Side-chain preferences of a nanobody against a DUF3303 protein

The site on this DUF3303 domain-containing protein from Gammaproteobacteria posed a problem of mixed chemistry. Its largely helical surface set greasy side chains among aspartates and glutamates, so a binder had to cover the former while leaving the latter with water or polar partners. All structures and binding effects described here were computed, and none has been tested by experiment.

Target sequence: MKKYFVLAITMLFCNISQAAVYMIDFKCDQDAYKVFASMTLDELDGQFLEGSSKLARYHDLTTGSGIVLVEAVDPTLVIEFANGWSEVCESLIVPVVDDKEAMEILTR

Starting nanobody (VHH) sequence: QLQLVESGGGLVQAGGSLRLSCTASGSSSNLGWFRQGPGKEREFVAHINWKLGFTYYADSVKGRFTISRDNAKNTLYLQMNSLKSEDTAVYYCAAFKRYSRGGSVWGKGTRVTVSS

The predicted pose of the binder on its target:
Amino acid sequence: MKKYFVLAITMLFCNISQAAVYMIDFKCDQDAYKVFASMTLDELDGQFLEGSSKLARYHDLTTGSGIVLVEAVDPTLVIEFANGWSEVCESLIVPVVDDKEAMEILTR
Amino acid sequence: QLQLVESGGGLVQAGGSLRLSCTASGSSSNLGWFRQGPGKEREFVAHINWKLGFTYYADSVKGRFTISRDNAKNTLYLQMNSLKSEDTAVYYCAAFKRYSRGGSVWGKGTRVTVSS
């Protein structure tokens, strides 16, 4: 029983894609920021699709622009998120890695 | 080219309910309601991101107001329950669009008066 359970977990783990990180470079009009200013912090944290989560978001309020770092198991979740806001904001999606992953890639 | 027409405003007693409608002549997935009370600045009420299914509310209306959309009728609704005198305002429907897509579109407003 326990041996089969461990094997099943291992096989399931081998089939699961690792989450990746994406930078969304965005720019929005001031009307979008009127809505943004009315939201609570919990609402801001809860606006990401199932299978994705916000790592960080920073705003340049002088230009209505900024960046979001999103961790997602599937890049189409990031595209779907950005597309849902595309009437209000322009965005560019760039896959990114942290220092550990960057070192692994550079030393292969 | 997108046009928004509000309806459903009127006089209602405190504690009552009212449903506002906003009919759109085109497609938009980022829609909302604003209001302007006597002697006040226009303020946010509610927003719906239709594609993503997210809704947002100003704190002053949370739990009392519900934003929704009828896709078949291309109509945005604001269900207003437990109305207070502070909810007295002209309510505006809005579709948010960046300038490169023609800019945001606003309706002419519908007046809501809540009597005590």
């Amino acid at each position: 029983m326990k041996k089969y359970f461990v094997l099943a977990i291992t096989m399931l783990f081998c089939n699961i894609s690792q989450a990746a990180v994406y930078m969304i470079d965005f720019k929005c009009d001031q009307d979008a920021y009127k809505v943004f200013a009315s939201m609570t912090l919990d609402e801001l944290d809860g606006q990401f699709l199932e299978g994705s989560s916000k790592l960080a978001r920073y705003h340049d309020l002088t230009t209505g622009s900024g960046i979001v770092l999103v961790e997602a198991v599937d890049p189409t979740l990031v595209i779907e998120f950005a597309n849902g806001w595309s009437e209000v904001c322009e965005s560019l999606i760039v896959p990114v890695v942290d220092d550990k992953e960057a070192m692994e890639i550079l030393t292969r | 080219q997108l046009q928004l027409v509000e309806s459903g405003g009127g006089l209602v007693q405190a504690g009552g309910s009212l449903r506002l409608s906003c009919t759109a002549s085109g497609s938009s997935s980022n829609l909302g309601w604003f209001r302007q009370g006597p002697g006040k600045e226009r303020e946010f009420v509610a927003h719906i991101n239709w594609k993503l299914g997210f809704t947002y509310y100003a704190d002053s209306v949370k739990g009392r107001f519900t934003i929704s959309r009828d896709n078949a009728k291309n109509t945005l609704y604001l269900q207003m329950n437990s109305l207070k005198s502070e909810d007295t305002a002209v309510y505006y429907c809005a579709a948010f669009k960046r300038y490169s897509r023609g800019g945001s579109v606003w309706g002419k407003g519908t007046r809501v008066t809540v009597s005590s």

Residues were numbered sequentially along each chain, without an antibody scheme. In the starting model, the nanobody's first binding loop, CDR1, met target Gly84, Glu87 and Val88. CDR2 lay against the same helix around Trp85 and reached Gln47, while CDR3 contacted Asp29, Asp31 and the stretch from Glu87 to Glu90. Framework side chains covered target Lys34, Val35 and Ser38. Each mutant was made from the running best, initially this design, and compared with it.

N49L, in CDR2, was predicted to impair binding. Binder Asn49 had hydrogen-bonded to the backbone of target Gly84 and rested against Trp85, whereas the leucine mutant could not be placed reliably. Leucine is similar in size but has no polar group, so the missing hydrogen bond was a likely cause.

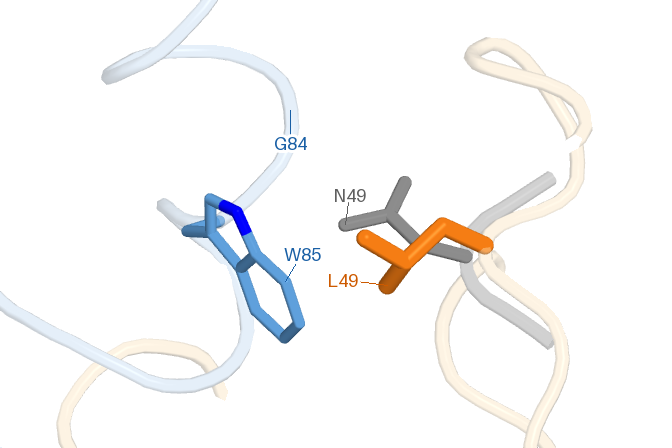
N49L overlaid on the earlier design's pose, with the old side chain in gray, the new one in orange, and target Gly84 and Trp85 in blue. Only one of the repeated predictions is pictured each time, with dashes for its possible hydrogen bonds; only those that persist from model to model count as bonds in the text.

The CDR3 mutant S100R was expected to be a weaker binder than the starting design. Binder Ser100 had only grazed target Glu90. An arginine might have paired with that carboxylate, but no dependable binding geometry emerged, and the serine's marginal contact did not explain the loss.

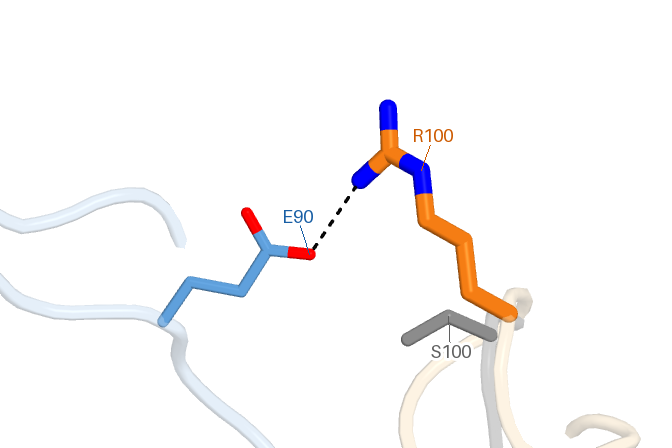
S100R in the binder, shown with target Glu90.

K97H, also in CDR3, underperformed in silico. Binder Lys97 had made glancing contact with target Asp29 and Glu87, and the mutant's placement was uncertain. Histidine is shorter than lysine and mostly neutral, so the mutation may have removed a useful attraction to this acidic patch.

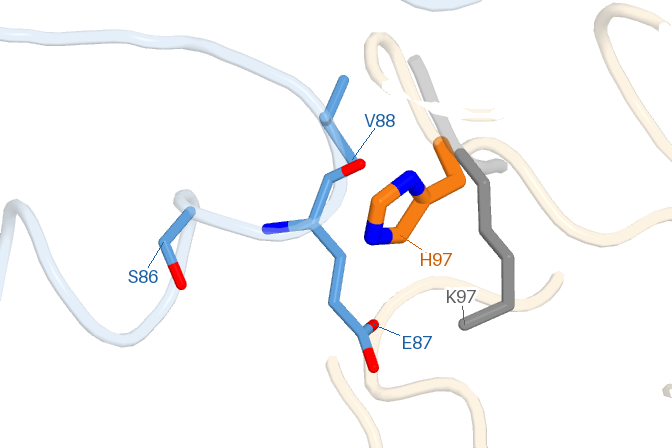
K97H superimposed on the earlier pose, with target Ser86, Glu87 and Val88.

In CDR2, F54H was predicted to diminish binding. The ring of binder Phe54 had lain against target Gln47 and Phe48, while histidine gave no trustworthy complex. It retained a flat ring but a smaller, more polar one, which suggested that this position benefited from a nonpolar surface.

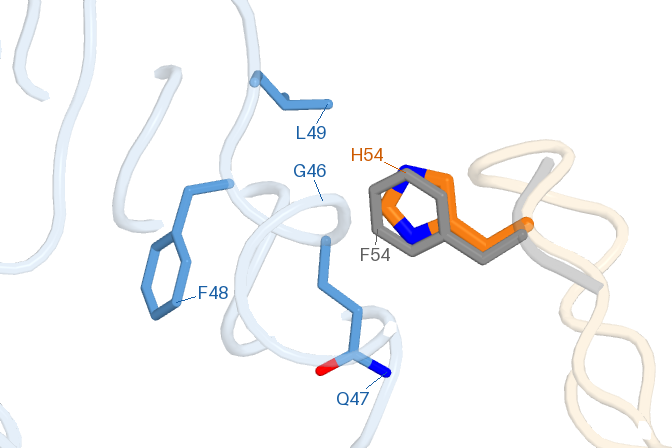
F54H beside target Gly46, Gln47, Phe48 and Leu49.

S104A, near the end of CDR3, was expected to hurt binding. Binder Ser104 had formed a hydrogen bond with target Asp31, and the alanine mutant had no well-defined pose. Because alanine is serine without its hydroxyl, the comparison pointed to that group as a useful partner for the aspartate.

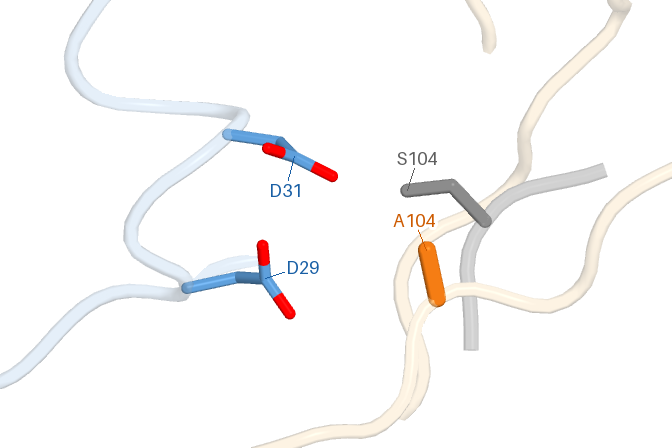
S104A with target Asp29 and Asp31.

At the same position, S104R was predicted to impair binding. Arginine could in principle have replaced the serine's hydrogen bond to target Asp31 with a salt bridge, but no reliable model supported this. Together with the alanine result, this suggested a need for a side chain both small and polar. The starting design remained the running best.

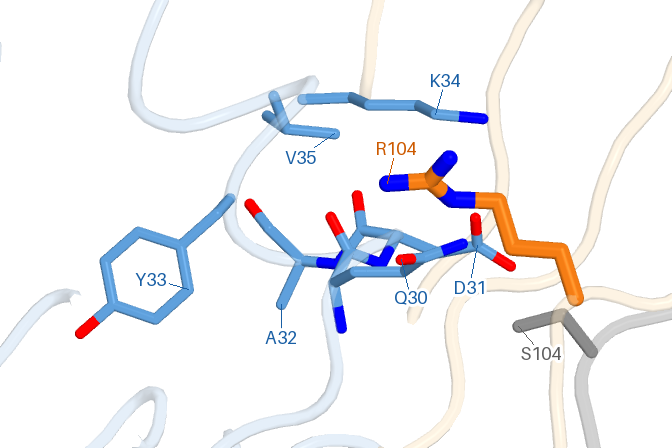
S104R laid onto the earlier pose, alongside the target segment from Gln30 to Val35.

F96L, near the base of CDR3, was predicted to improve binding. Binder Phe96 had contacted target Asp31, Val35 and Val88, whereas leucine rested only against Asp31. The contacts alone therefore did not explain the gain, although a smaller hydrophobic side chain may have let the loop settle more comfortably. F96L was carried forward.

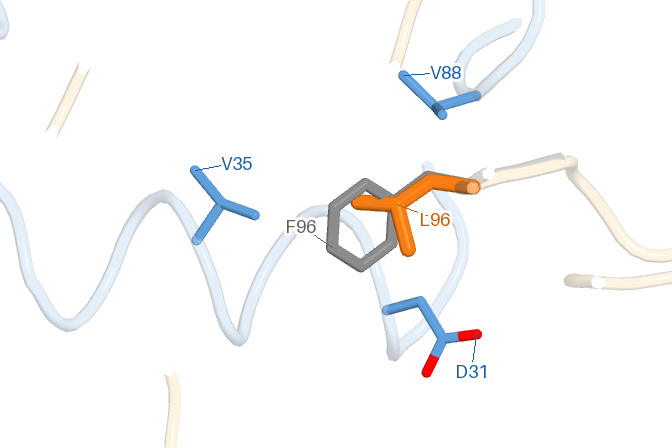
F96L among target Asp31, Val35 and Val88.

N49Q underperformed the new running best in silico. Glutamine preserved the hydrogen bond to the backbone of target Gly84 and the contact with Trp85, and it also pressed against Gly84. Elsewhere, binder Ser28 gained a hydrogen bond to target Glu87. Nothing in these contacts accounted for the decline, though fitting an extra methylene into the same space may have strained the loop.

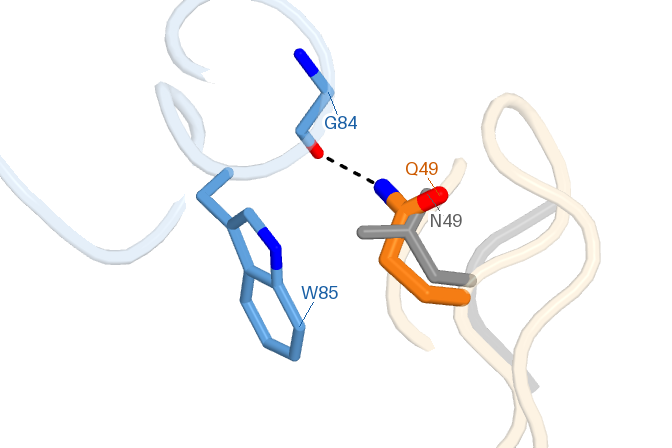
N49Q next to target Gly84 and Trp85.

The N49T mutant was expected to be a much weaker binder. No convincing pose replaced the one in which asparagine met target Gly84 and Trp85. Threonine branches close to the backbone, and its hydroxyl has less reach than an amide. With leucine and glutamine also disfavored, the position appeared to need both the length and the polarity of asparagine.

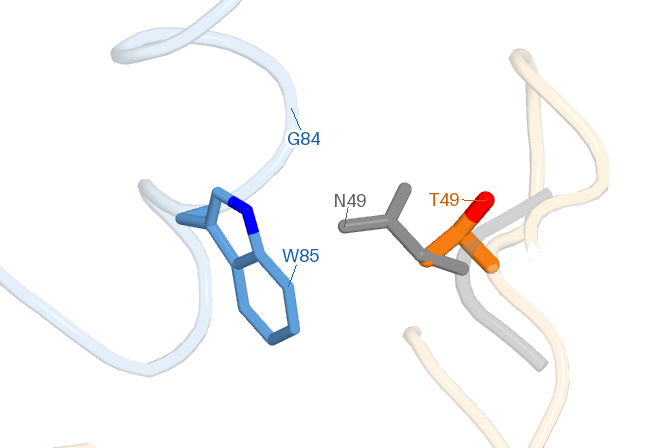
N49T overlaid on the earlier pose, with target Gly84 and Trp85.

K97R was predicted to boost binding. Like the lysine before it, binder Arg97 only brushed target Asp29, Glu87 and Val88, so no new contact explained the benefit. Its broad, positively charged guanidinium may have complemented the nearby acids better, a reading consistent with the poorer showing of histidine. K97R joined F96L in the running best.

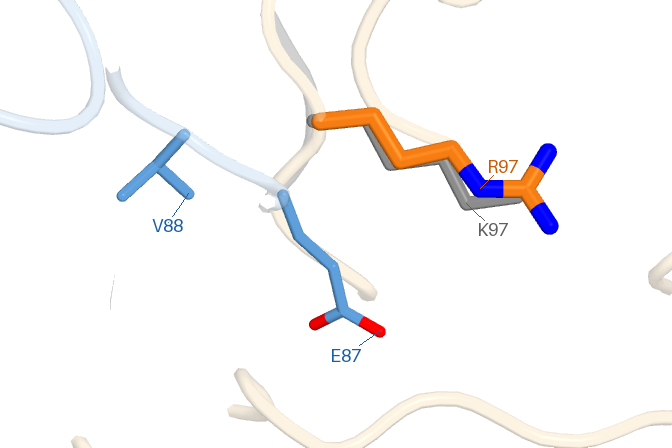
K97R near target Glu87 and Val88.

In CDR1, N30L was predicted to impair binding severely. Binder Asn30 had hydrogen-bonded to the backbone of target Gly84, bonded to Glu87 through both its backbone and side chain, and leaned on Val88. The leucine mutant could not be positioned with confidence. A hydrocarbon side chain presumably left the amide's former partners unsatisfied.

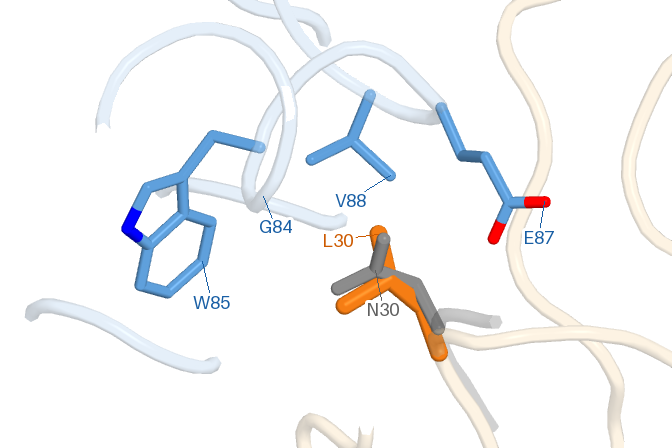
N30L with target Gly84, Trp85, Glu87 and Val88.

L96K was expected to hurt binding badly. Binder Leu96 had rested against target Asp31, yet putting a positive charge there left the complex poorly defined. The earlier phenylalanine had also reached target Val35 and Val88, so this space was partly greasy. Stripping water from a lysine there may have cost more than the aspartate could repay.

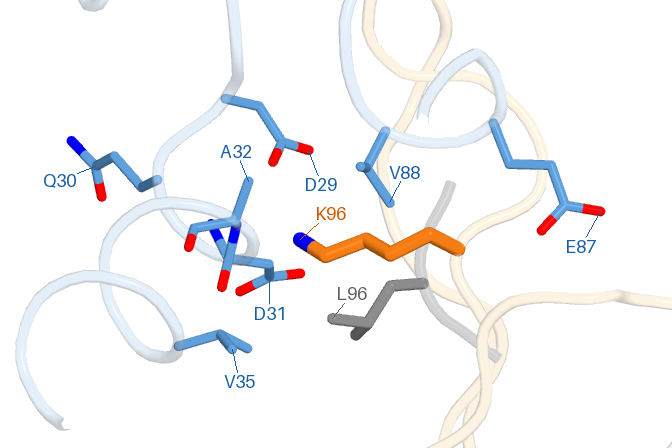
L96K superimposed on the earlier pose, with target residues including Asp31, Val35 and Val88.

The CDR3 charge reversal R101D was predicted to leave binding essentially unchanged. Binder Arg101 had lain against target Glu87, while aspartate made no persistent contact with the target. The arginine's contact thus seemed dispensable, perhaps because this part of the loop could turn toward solvent. The mutation was not kept.

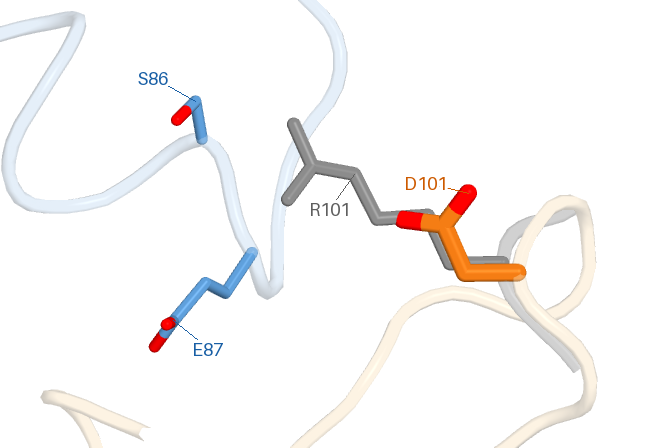
R101D beside target Ser86 and Glu87.

S100E performed on a par with the running best in silico. Where serine had skimmed target Glu90, glutamate brought a like charge close to Asp29 and Glu90, and binder Asn30 lost its contact with target Val88. These apparent drawbacks did not explain the neutral outcome. Since arginine had fared worse here, simple charge matching was a poor guide, and Ser100 was retained.

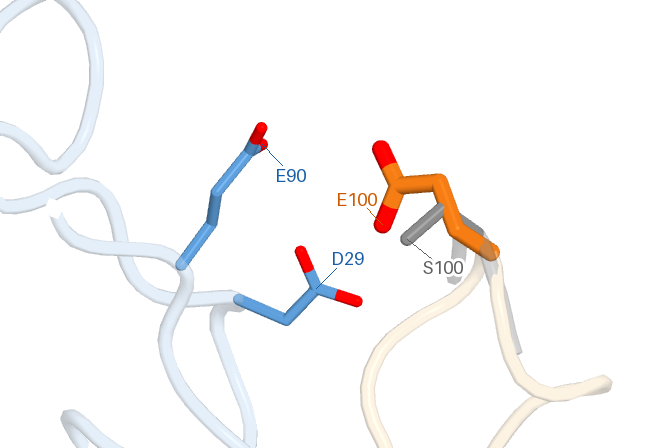
S100E shown with target Asp29 and Glu90.

L52I, in CDR2, was predicted to diminish binding sharply. Binder Leu52 had nestled against target Glu80, Phe81, Gly84 and Trp85, but isoleucine reached only Phe81 and Trp85. Binder His47 and Asn49 also lost contact with target Trp85, and binder Phe34 with target Lys34. Moving the branch one carbon nearer the backbone apparently disturbed how the wider surface was seated, despite unchanged size and similar hydrophobicity.

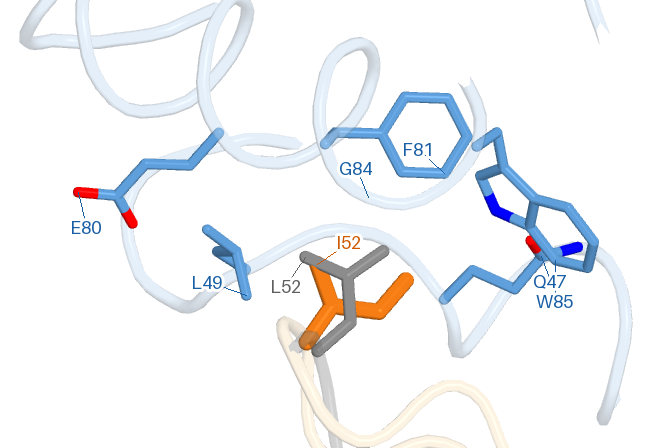
L52I among target residues including Glu80, Phe81, Gly84 and Trp85.

L96R underperformed by a wide margin in silico. Leucine's contact with target Asp31 gave way to a complex with no reliable arrangement. The result echoed that of lysine and strengthened the inference that a long, charged side chain did not suit this partly nonpolar space, even with an acid close by.

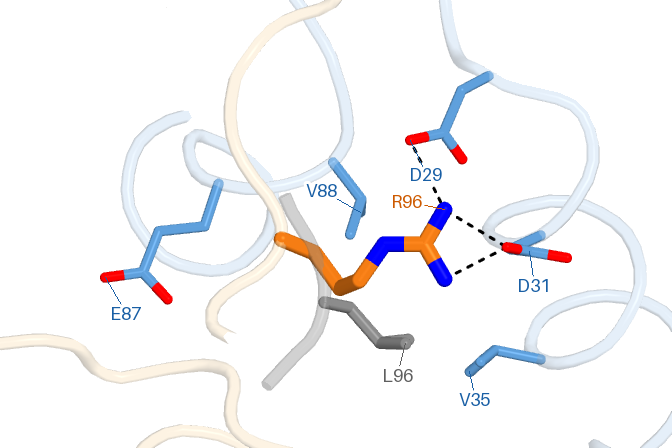
L96R with target Asp29, Asp31, Val35, Glu87 and Val88.

The N30H mutant was expected to be a far weaker binder. Histidine kept the hydrogen bond to the backbone of target Gly84 and touched Trp85 and Val88, but lost asparagine's bonds to Glu87. Binder Ser28 and Ser29 gained hydrogen bonds to that glutamate, while binder His47, Asn49 and Tyr56 all lost contact with target Trp85. The ring may have displaced its neighbors, and like leucine it seemed unable to reproduce the small amide's bonding pattern.

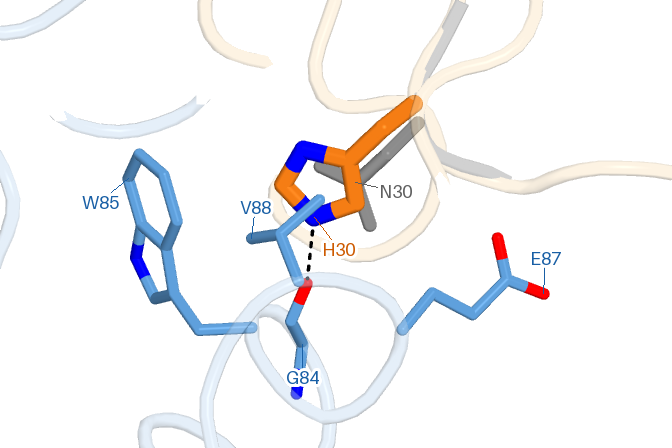
N30H alongside target Gly84, Trp85, Glu87 and Val88.

F54L was predicted to improve binding. In the running best, binder Phe54 rested against target Gln47, and leucine did the same, so the contacts left the gain unexplained. Set beside the histidine mutant, the result suggested that nonpolar character mattered here and that an aromatic ring was unnecessary. F54L was kept.

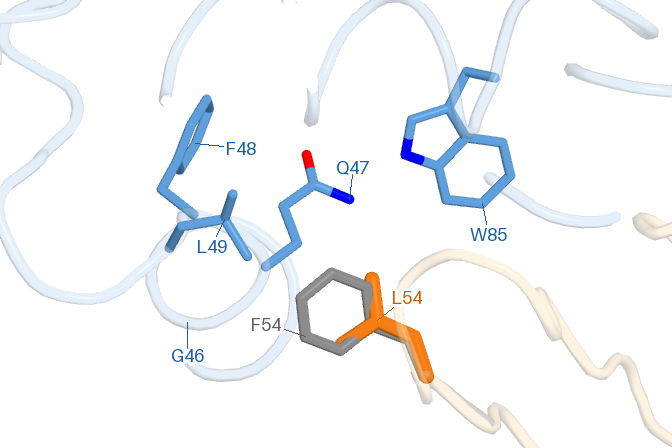
F54L with target Gly46, Gln47, Phe48, Leu49 and Trp85.

The best design overall was F54L/F96L/K97R. It was expected to be a much stronger binder than the starting nanobody, although its interface was modeled with only moderate confidence.

Final sequence: QLQLVESGGGLVQAGGSLRLSCTASGSSSNLGWFRQGPGKEREFVAHINWKLGLTYYADSVKGRFTISRDNAKNTLYLQMNSLKSEDTAVYYCAALRRYSRGGSVWGKGTRVTVSS

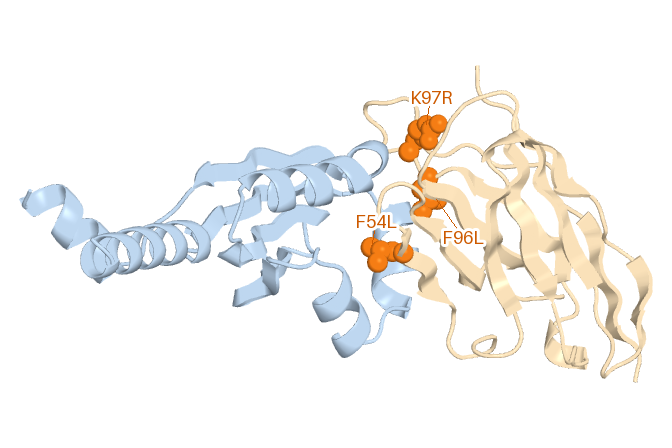
The whole final complex, with the target in pale blue, the binder in pale orange and the side chains of F54L/F96L/K97R as orange spheres.

Taken together, the predictions favored a binder that fitted closely around the target helix bearing Gly84, Trp85 and Glu87. This called for asparagine at binder positions 30 and 49, where short amides reached the target backbone, and for leucine at 52. Leucine was also preferred to phenylalanine at binder positions 54 and 96. Toward the target's acidic residues, the predictions favored arginine at binder position 97 and the small hydroxyl side chain of serine at 104.

The final model also drew on binder residues that were never varied, so their preferences remained unknown. Phe34, Phe44, His47 and Tyr56 together covered target Lys34, Val35 and Trp85. Binder Arg98 paired backbone to backbone with target Glu87 and formed a salt bridge with Glu90.

The predictions argued against changing the amides at binder positions 30 and 49, shifting the branch at 52, placing histidine at 54 or 97, or adding a long positive side chain at 96, 100 or 104. Acidic residues were tolerated at 100 and 101 but brought no computed benefit. On this acidic target, side chains of the right size and shape generally fared better than new positive charges.